Scientist: A proline sits between two phenylalanines in a loop of our target, a bacterial DUF4389 domain-containing protein, beside a largely hydrophobic helical surface. The starting design is a 76-residue minibinder with two helices.

The target sequence is: MDGPDNTRDGFKASRSQIGIRLLYTLFYLLVFELLKTTVQLCTLFQYGHLLIVRGANDPVRNFSNRVIAYAYQVMRFITLNGNERPFPFTDLPPELEPPAARVHFD

The starting binder is: HFKDEVKAVLEEFKDGLFKIFGVLKGFLLDLLKQFKEKYPDLKDIVEFLEAVVEEAIEEMEEYVEEAVEEIEEAIN

Backbone model:
Amino acid sequence: MDGPDNTRDGFKASRSQIGIRLLYTLFYLLVFELLKTTVQLCTLFQYGHLLIVRGANDPVRNFSNRVIAYAYQVMRFITLNGNERPFPFTDLPPELEPPAARVHFD
Amino acid sequence: HFKDEVKAVLEEFKDGLFKIFGVLKGFLLDLLKQFKEKYPDLKDIVEFLEAVVEEAIEEMEEYVEEAVEEIEEAIN
């Protein structure tokens, strides 16, 4: 039998390692609340802009598209589906998808 | 000592939050600058909003500083 760390049962984290990840998770839960608020404000601004100007604001569209990618990475980390610490401990992620070429209102 | 390591991590979280606030502040001020250039008739309103953004970020940073100090006192 190899050492216990070689088993197919996988890695068993110490309670200290779990506690450290919990601290980062609590931090990112706070960050996620900020991201939620940011998305809501972008949404309200865009619909106000649409009603007045009858066109979307491209700088806000581009910013919110990047917020989506960052929020996705944060959600994966806090739900134990990703291991890389998001910004600011790593660089901001690239966009998941480019913004749609145009907005439709059929 | 373990208490010192926890305080160091807490300071890293504080600095990380300030970096996030910096990104948000930079975007908001840049957006307002573009708006002011495109709509000069709105200059006074935009400059007021620029001041509100600066004040809001500063208040958020002060709140975070106070919260970190309280947590550090609780650790001691």

What kind of evidence do we have?

Colleague: Every structure and binding outcome here is computed, and none is measured.

Scientist: What does L31I do, in the binder's first helix?

Colleague: It is predicted to be neutral. Leucine and isoleucine both rest against target V60, so that contact seems indifferent to where the side chain branches. The starting sequence remains the working design, which each replacement is made on and compared with.

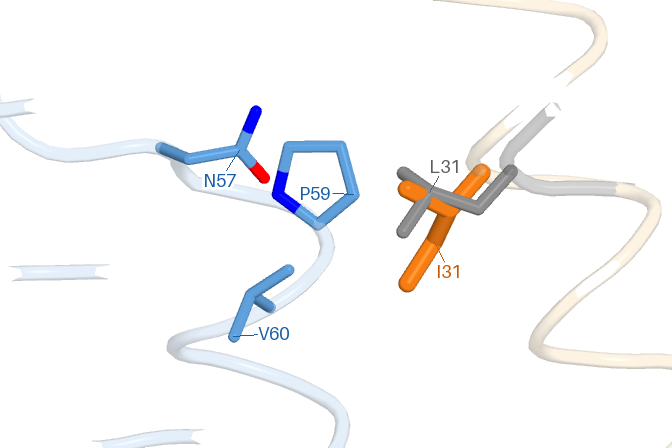
Binder L31I near target N57, P59 and V60, with the old side chain gray, the new one orange and target residues blue. The close-ups each come from a single predicted structure, whose polar contacts are dashed; some don't hold up in repeat predictions, and the text doesn't count them.

Scientist: And F13L/L31F, both in that helix?

Colleague: Predicted affinity is higher, and this becomes the working design. Binder L13 keeps the phenylalanine's contacts with target Y24, F27 and F89 but gives up L23. Binder F31 still touches target V60 and also reaches F45, plausibly because the ring extends farther than leucine. Elsewhere, binder F2, E5 and V6 gain target S16, I20 and L23 respectively, while binder F27 loses target V60. Neither replacement can take the credit alone.

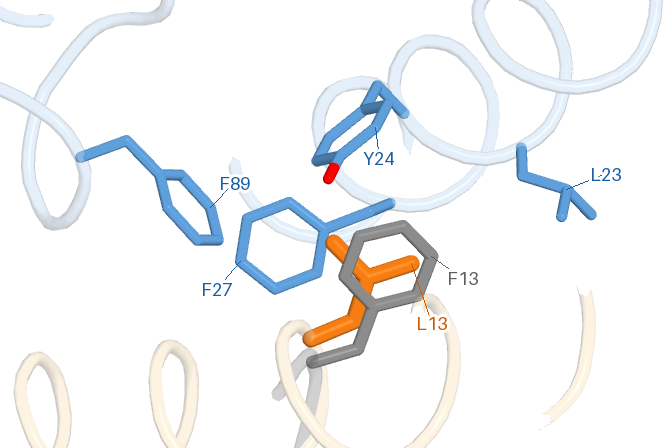
Binder F13L beside target L23, Y24, F27 and F89.

Scientist: What about V53A, in the second helix?

Colleague: It is predicted to be beneficial and is carried forward. Neither valine nor alanine makes lasting contact with the target here, so the contacts don't explain the gain. Alanine favors a helix more than valine does, which may contribute.

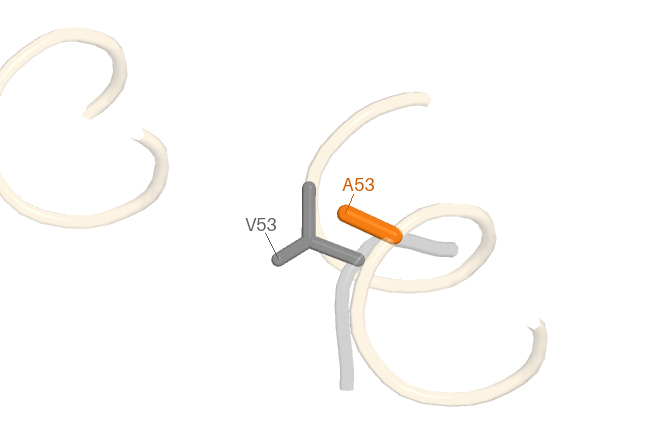
Binder V53A, with no target residue close enough to draw.

Scientist: How does L42Y fare, in the loop between the helices?

Colleague: The modelled interaction gets weaker, so the working design keeps leucine. Neither side chain settles against the target, which leaves the cause unclear.

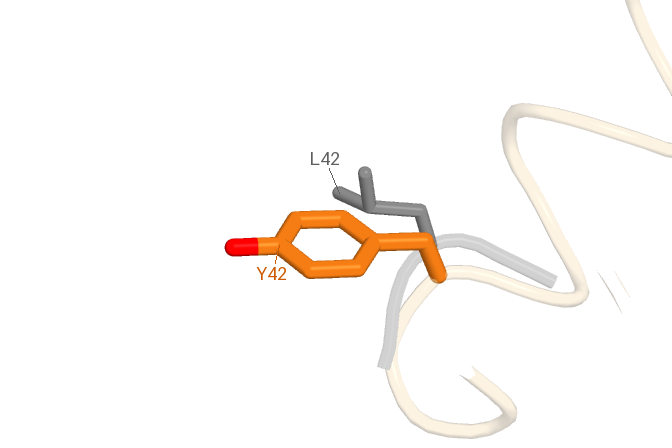
Binder L42Y, with no target residue within drawing range.

Scientist: What happens with F2M/V9I/L13H/F27I, all in the first helix?

Colleague: Predicted affinity is far lower, and the set is dropped. In the working design, binder F2 touches target S16 and I20, and binder V9 touches target I20, L23 and Y24. Binder L13 lies among the target's aromatic rings, and binder F27 meets target F63. The variant has no reliable placement, so its contacts can't be read. A polar histidine among those rings could be costly, as could losing two phenylalanines, but the effects can't be separated.

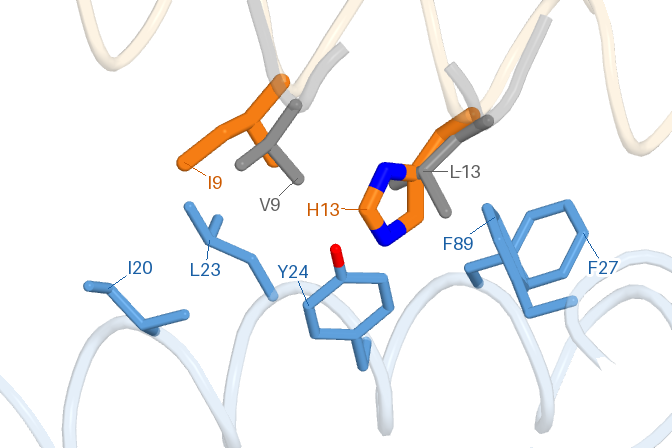
Binder L13H and V9I with target I20, L23, Y24, F27 and F89.

Scientist: And A56R, in the second helix?

Colleague: It is predicted to be strongly deleterious, so alanine stays. Binder A56 has no consistent target contact, yet with arginine the binder can't be placed with confidence. No lost contact at that position explains it; perhaps a long, charged side chain doesn't fit where a methyl group does.

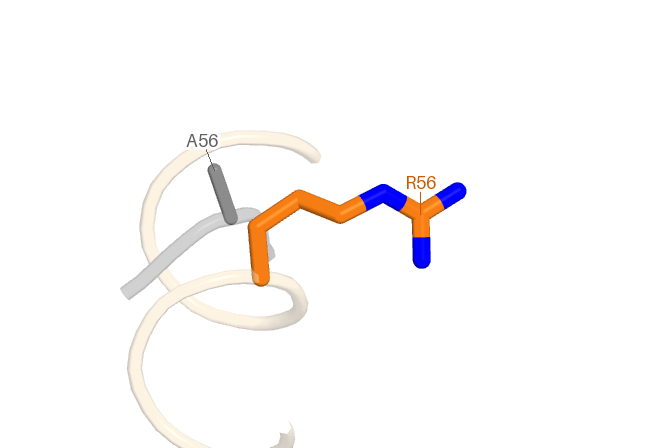
Binder A56R, with no target residue near enough to show.

Scientist: What about G16A/L49I, one in each helix?

Colleague: The modelled interaction gets stronger, and both join the working design. Binder G16 only grazes target F27 and P88, whereas A16 sits against both and against F89. The added methyl plausibly fills a small hydrophobic gap while steadying the helix. Binder I20 also gains target F27, and binder F27 regains target V60. Position 49 has no stable target contact before or after, so the visible change is at 16, though its effect isn't isolated.

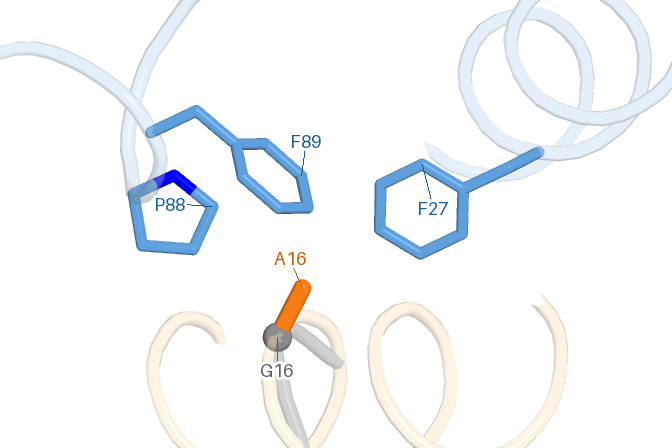
Binder G16A beside target F27, P88 and F89.

Scientist: How does E12V/I20Y do, in the first helix?

Colleague: Predicted affinity is much lower, and neither is kept. Binder E12 hydrogen-bonds to target Y24 and leans on F89, while binder I20 nestles among target F27, V31, F87 and P88. The variant yields no trustworthy arrangement. Valine's side chain can't make that hydrogen bond, and tyrosine may be too bulky or polar for isoleucine's place; either could be responsible.

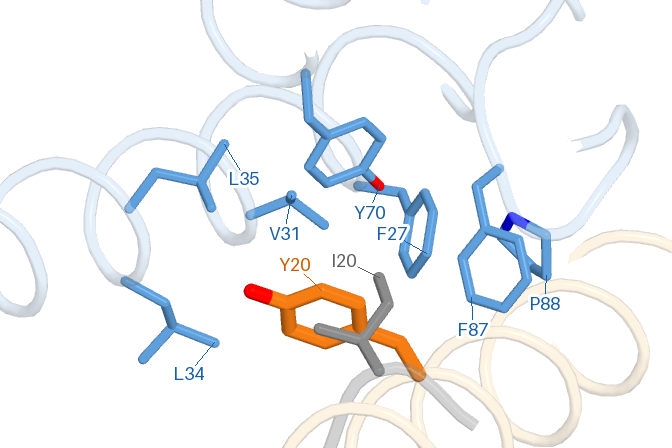
Binder I20Y with target F27, V31, L34, L35, Y70, F87 and P88.

Scientist: What comes of H1S/V9T/K38Q/L42Y, spanning the binder's N-terminus, first helix and loop?

Colleague: Together they are predicted to be beneficial, and all four are carried forward. Binder T9 keeps valine's contacts with target L23 and Y24, as its similar shape might suggest, but loses I20. Binder L13 picks up target L23, and binder E12 lets go of target F89. Positions 1, 38 and 42 have no persistent target contact in either design, and the contacts offer no clear reason for the gain. L42Y is predicted to be deleterious alone in the earlier background, so being kept here doesn't show that it helps.

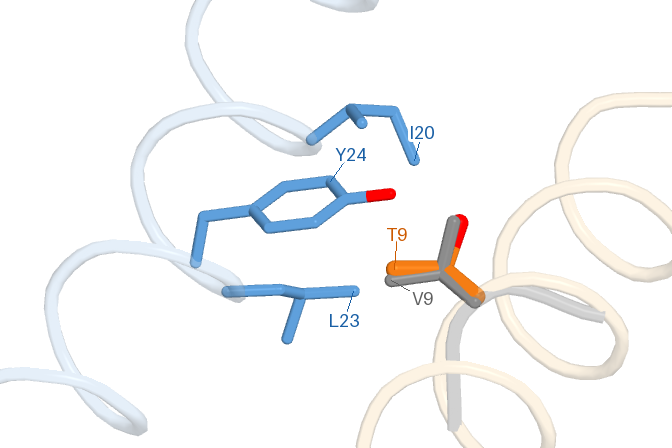
Binder V9T near target I20, L23 and Y24.

Scientist: What does A56R do on this background?

Colleague: The modelled interaction gets weaker, and the working design is unchanged. Neither residue holds a target contact, so the cause isn't visible. The loss is milder than before, but arginine is disfavored on both backgrounds.

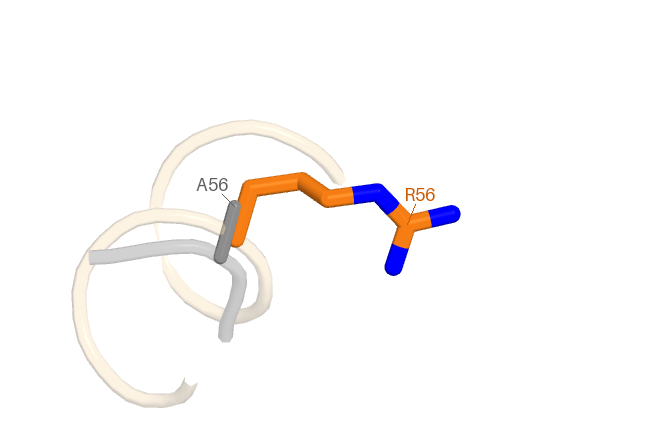
Binder A56R on this background, with no target residue close enough to draw.

Scientist: And L13D/Y39N, toward opposite ends of the first helix?

Colleague: That pair is predicted to be highly deleterious and is discarded. Binder D13 still touches target Y24 and F27 but loses L23 and F89. Binder Y39 brushes target H49 and V53, while N39 has no regular partner. Binder E5, I20 and F35 lose target I20, F27 and F45 respectively. Binder E12 gains a salt bridge to target R85 and contact with F89, which evidently doesn't compensate. Burying aspartate's charge among hydrophobic side chains is a likely cost, though Y39N may share the blame.

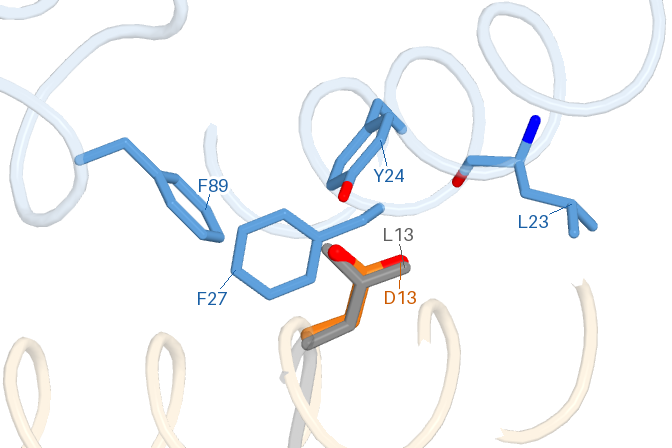
Binder L13D with target L23, Y24, F27 and F89.

Scientist: What about L13Y/F35R, in the same helix?

Colleague: Predicted affinity is far lower, so both are left behind. In the working design, binder L13 contacts target L23, Y24, F27 and F89, and binder F35 lies against target F45. The variant finds no dependable position on the target. Tyrosine may push a hydroxyl into a greasy patch, and arginine puts a charge in place of an aromatic contact, but their shares are unknown.

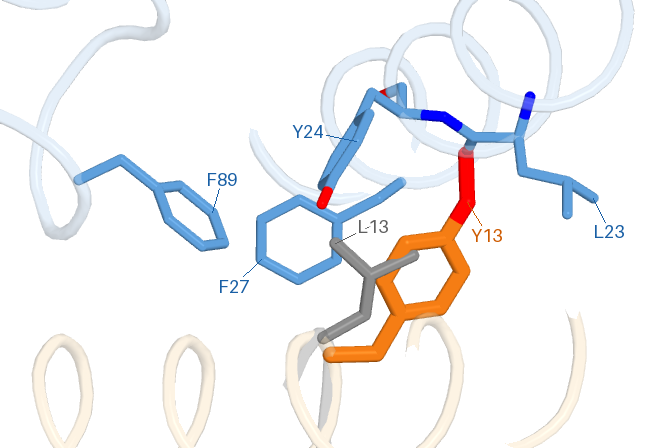
Binder L13Y beside target L23, Y24, F27 and F89.

Scientist: How does V6I fare, early in the first helix?

Colleague: Predicted affinity is about the same, and valine stays. Both side chains touch target L23, and the extra carbon finds no new partner.

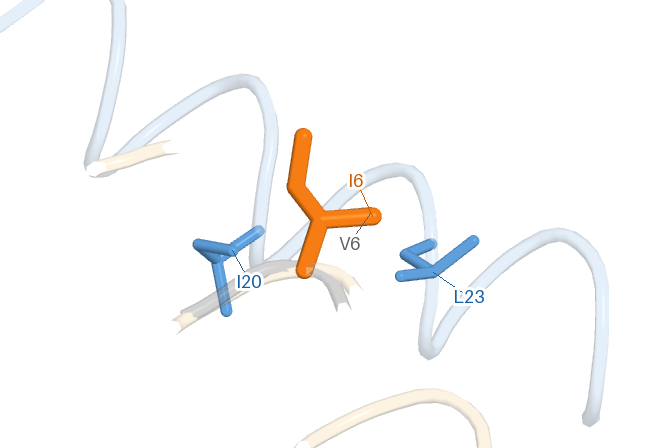
Binder V6I near target I20 and L23.

Scientist: And P40K, in the loop?

Colleague: The modelled interaction gets stronger, making this the working design. Neither proline nor lysine engages the target, but contacts shift elsewhere. Binder L24 gains target L34 and L35, and binder E12 regains target F89. Binder V23 loses target F87, and binder F35 leaves target F45 and now lies against G48, H49 and I52. Removing proline's backbone constraint may let the helices settle differently, though that is an inference.

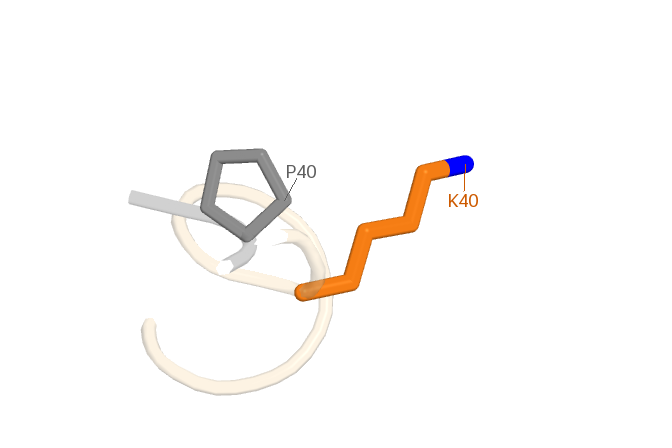
Binder P40K, with the old binder laid onto the new pose and no target residue close enough to draw.

Scientist: What does F35Y/A56Q do, with one replacement in each helix?

Colleague: It is predicted to be strongly deleterious and isn't kept. Binder F35 contacts target G48, H49 and I52, and binder A56 now touches target L41, whereas neither Y35 nor Q56 holds on to the target. Binder L28 and L32 also lose target F45, although binder V23 recovers target F87. Both replacements add size and polarity, so either might pry this mostly hydrophobic region apart.

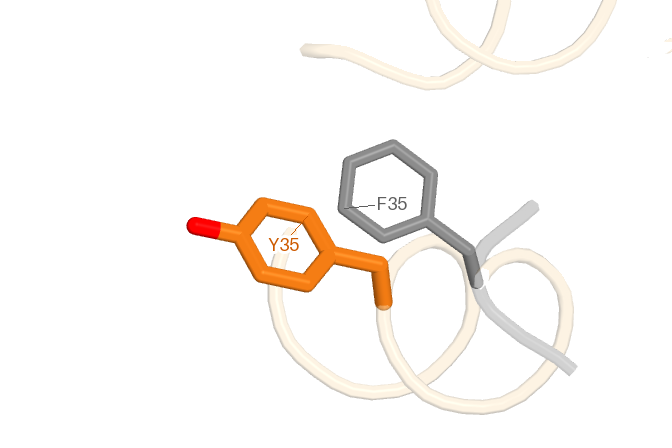
Binder F35Y, with the old binder laid onto the new pose and no target residue within drawing range.

Scientist: And L17N/I20D, in the middle of the first helix?

Colleague: The modelled interaction gets much weaker, and the working design stands. Binder L17 rests on target F27, and binder I20 on target F27, V31, F87 and P88. With asparagine and aspartate, no convincing complex emerges. Both prefer water, and this nonpolar patch probably offers little in return for burying them.

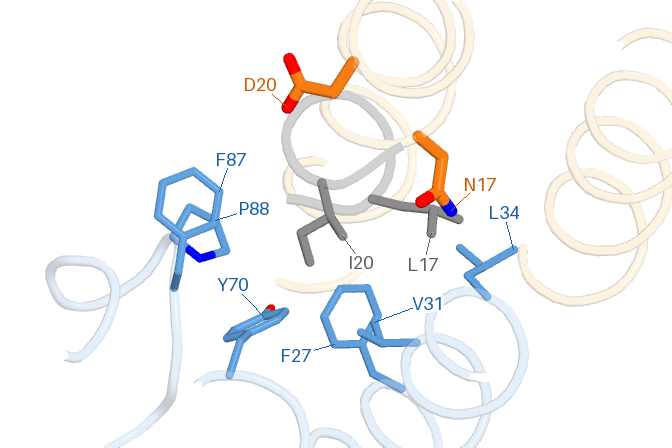
Binder I20D and L17N, with the variant laid onto the earlier design's pose, near target F27, V31, L34, Y70, F87 and P88.

Scientist: Which design comes out best overall?

Colleague: The one carrying H1S/V9T/F13L/G16A/L31F/K38Q/P40K/L42Y/L49I/V53A. Its predicted affinity is far higher than the starting binder's, and its interface is modelled with confidence.

Its sequence is: SFKDEVKATLEELKDALFKIFGVLKGFLLDFLKQFKEQYKDYKDIVEFIEAVAEEAIEEMEEYVEEAVEEIEEAIN

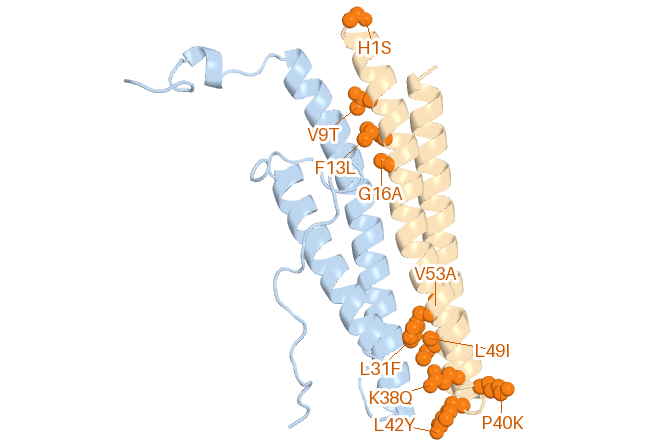
The whole final complex, with the target pale blue, the binder pale orange and side chains that differ from the start as orange spheres.

Scientist: So what does this target want from a binder?

Colleague: The predictions favor a long hydrophobic face with closely matched side-chain sizes. Around target F27 and the F87, P88 and F89 loop, they favor binder leucines at 13 and 17, a small alanine at 16 and isoleucine at 20. Farther along, binder L24 meets target L34 and L35, binder F27 and F31 cover target V60, and binder L28, F31 and L32 gather around target F45. Aromatic binder residues F35 and Y39 reach target H49 and I52, with Y39 hydrogen-bonding to the histidine.

The second helix contributes too. In the final model, binder I49 and A53 touch target F45, binder A56 touches target L41, and binder M60, Y63 and V64 meet target L34. Single replacements support alanine over valine at 53, alanine over arginine at 56, and lysine over proline at 40, so positions without an apparent contact can still matter. Conservative swaps to isoleucine at 6 and 31 make little predicted difference.

The predictions disfavor long polar side chains at binder position 56. They also disfavor designs that put charged or polar groups, including tyrosine's hydroxyl, at 13, 17, 20 or 35, although that evidence comes from combined replacements. They favor keeping those four positions nonpolar, and 53 and 56 small.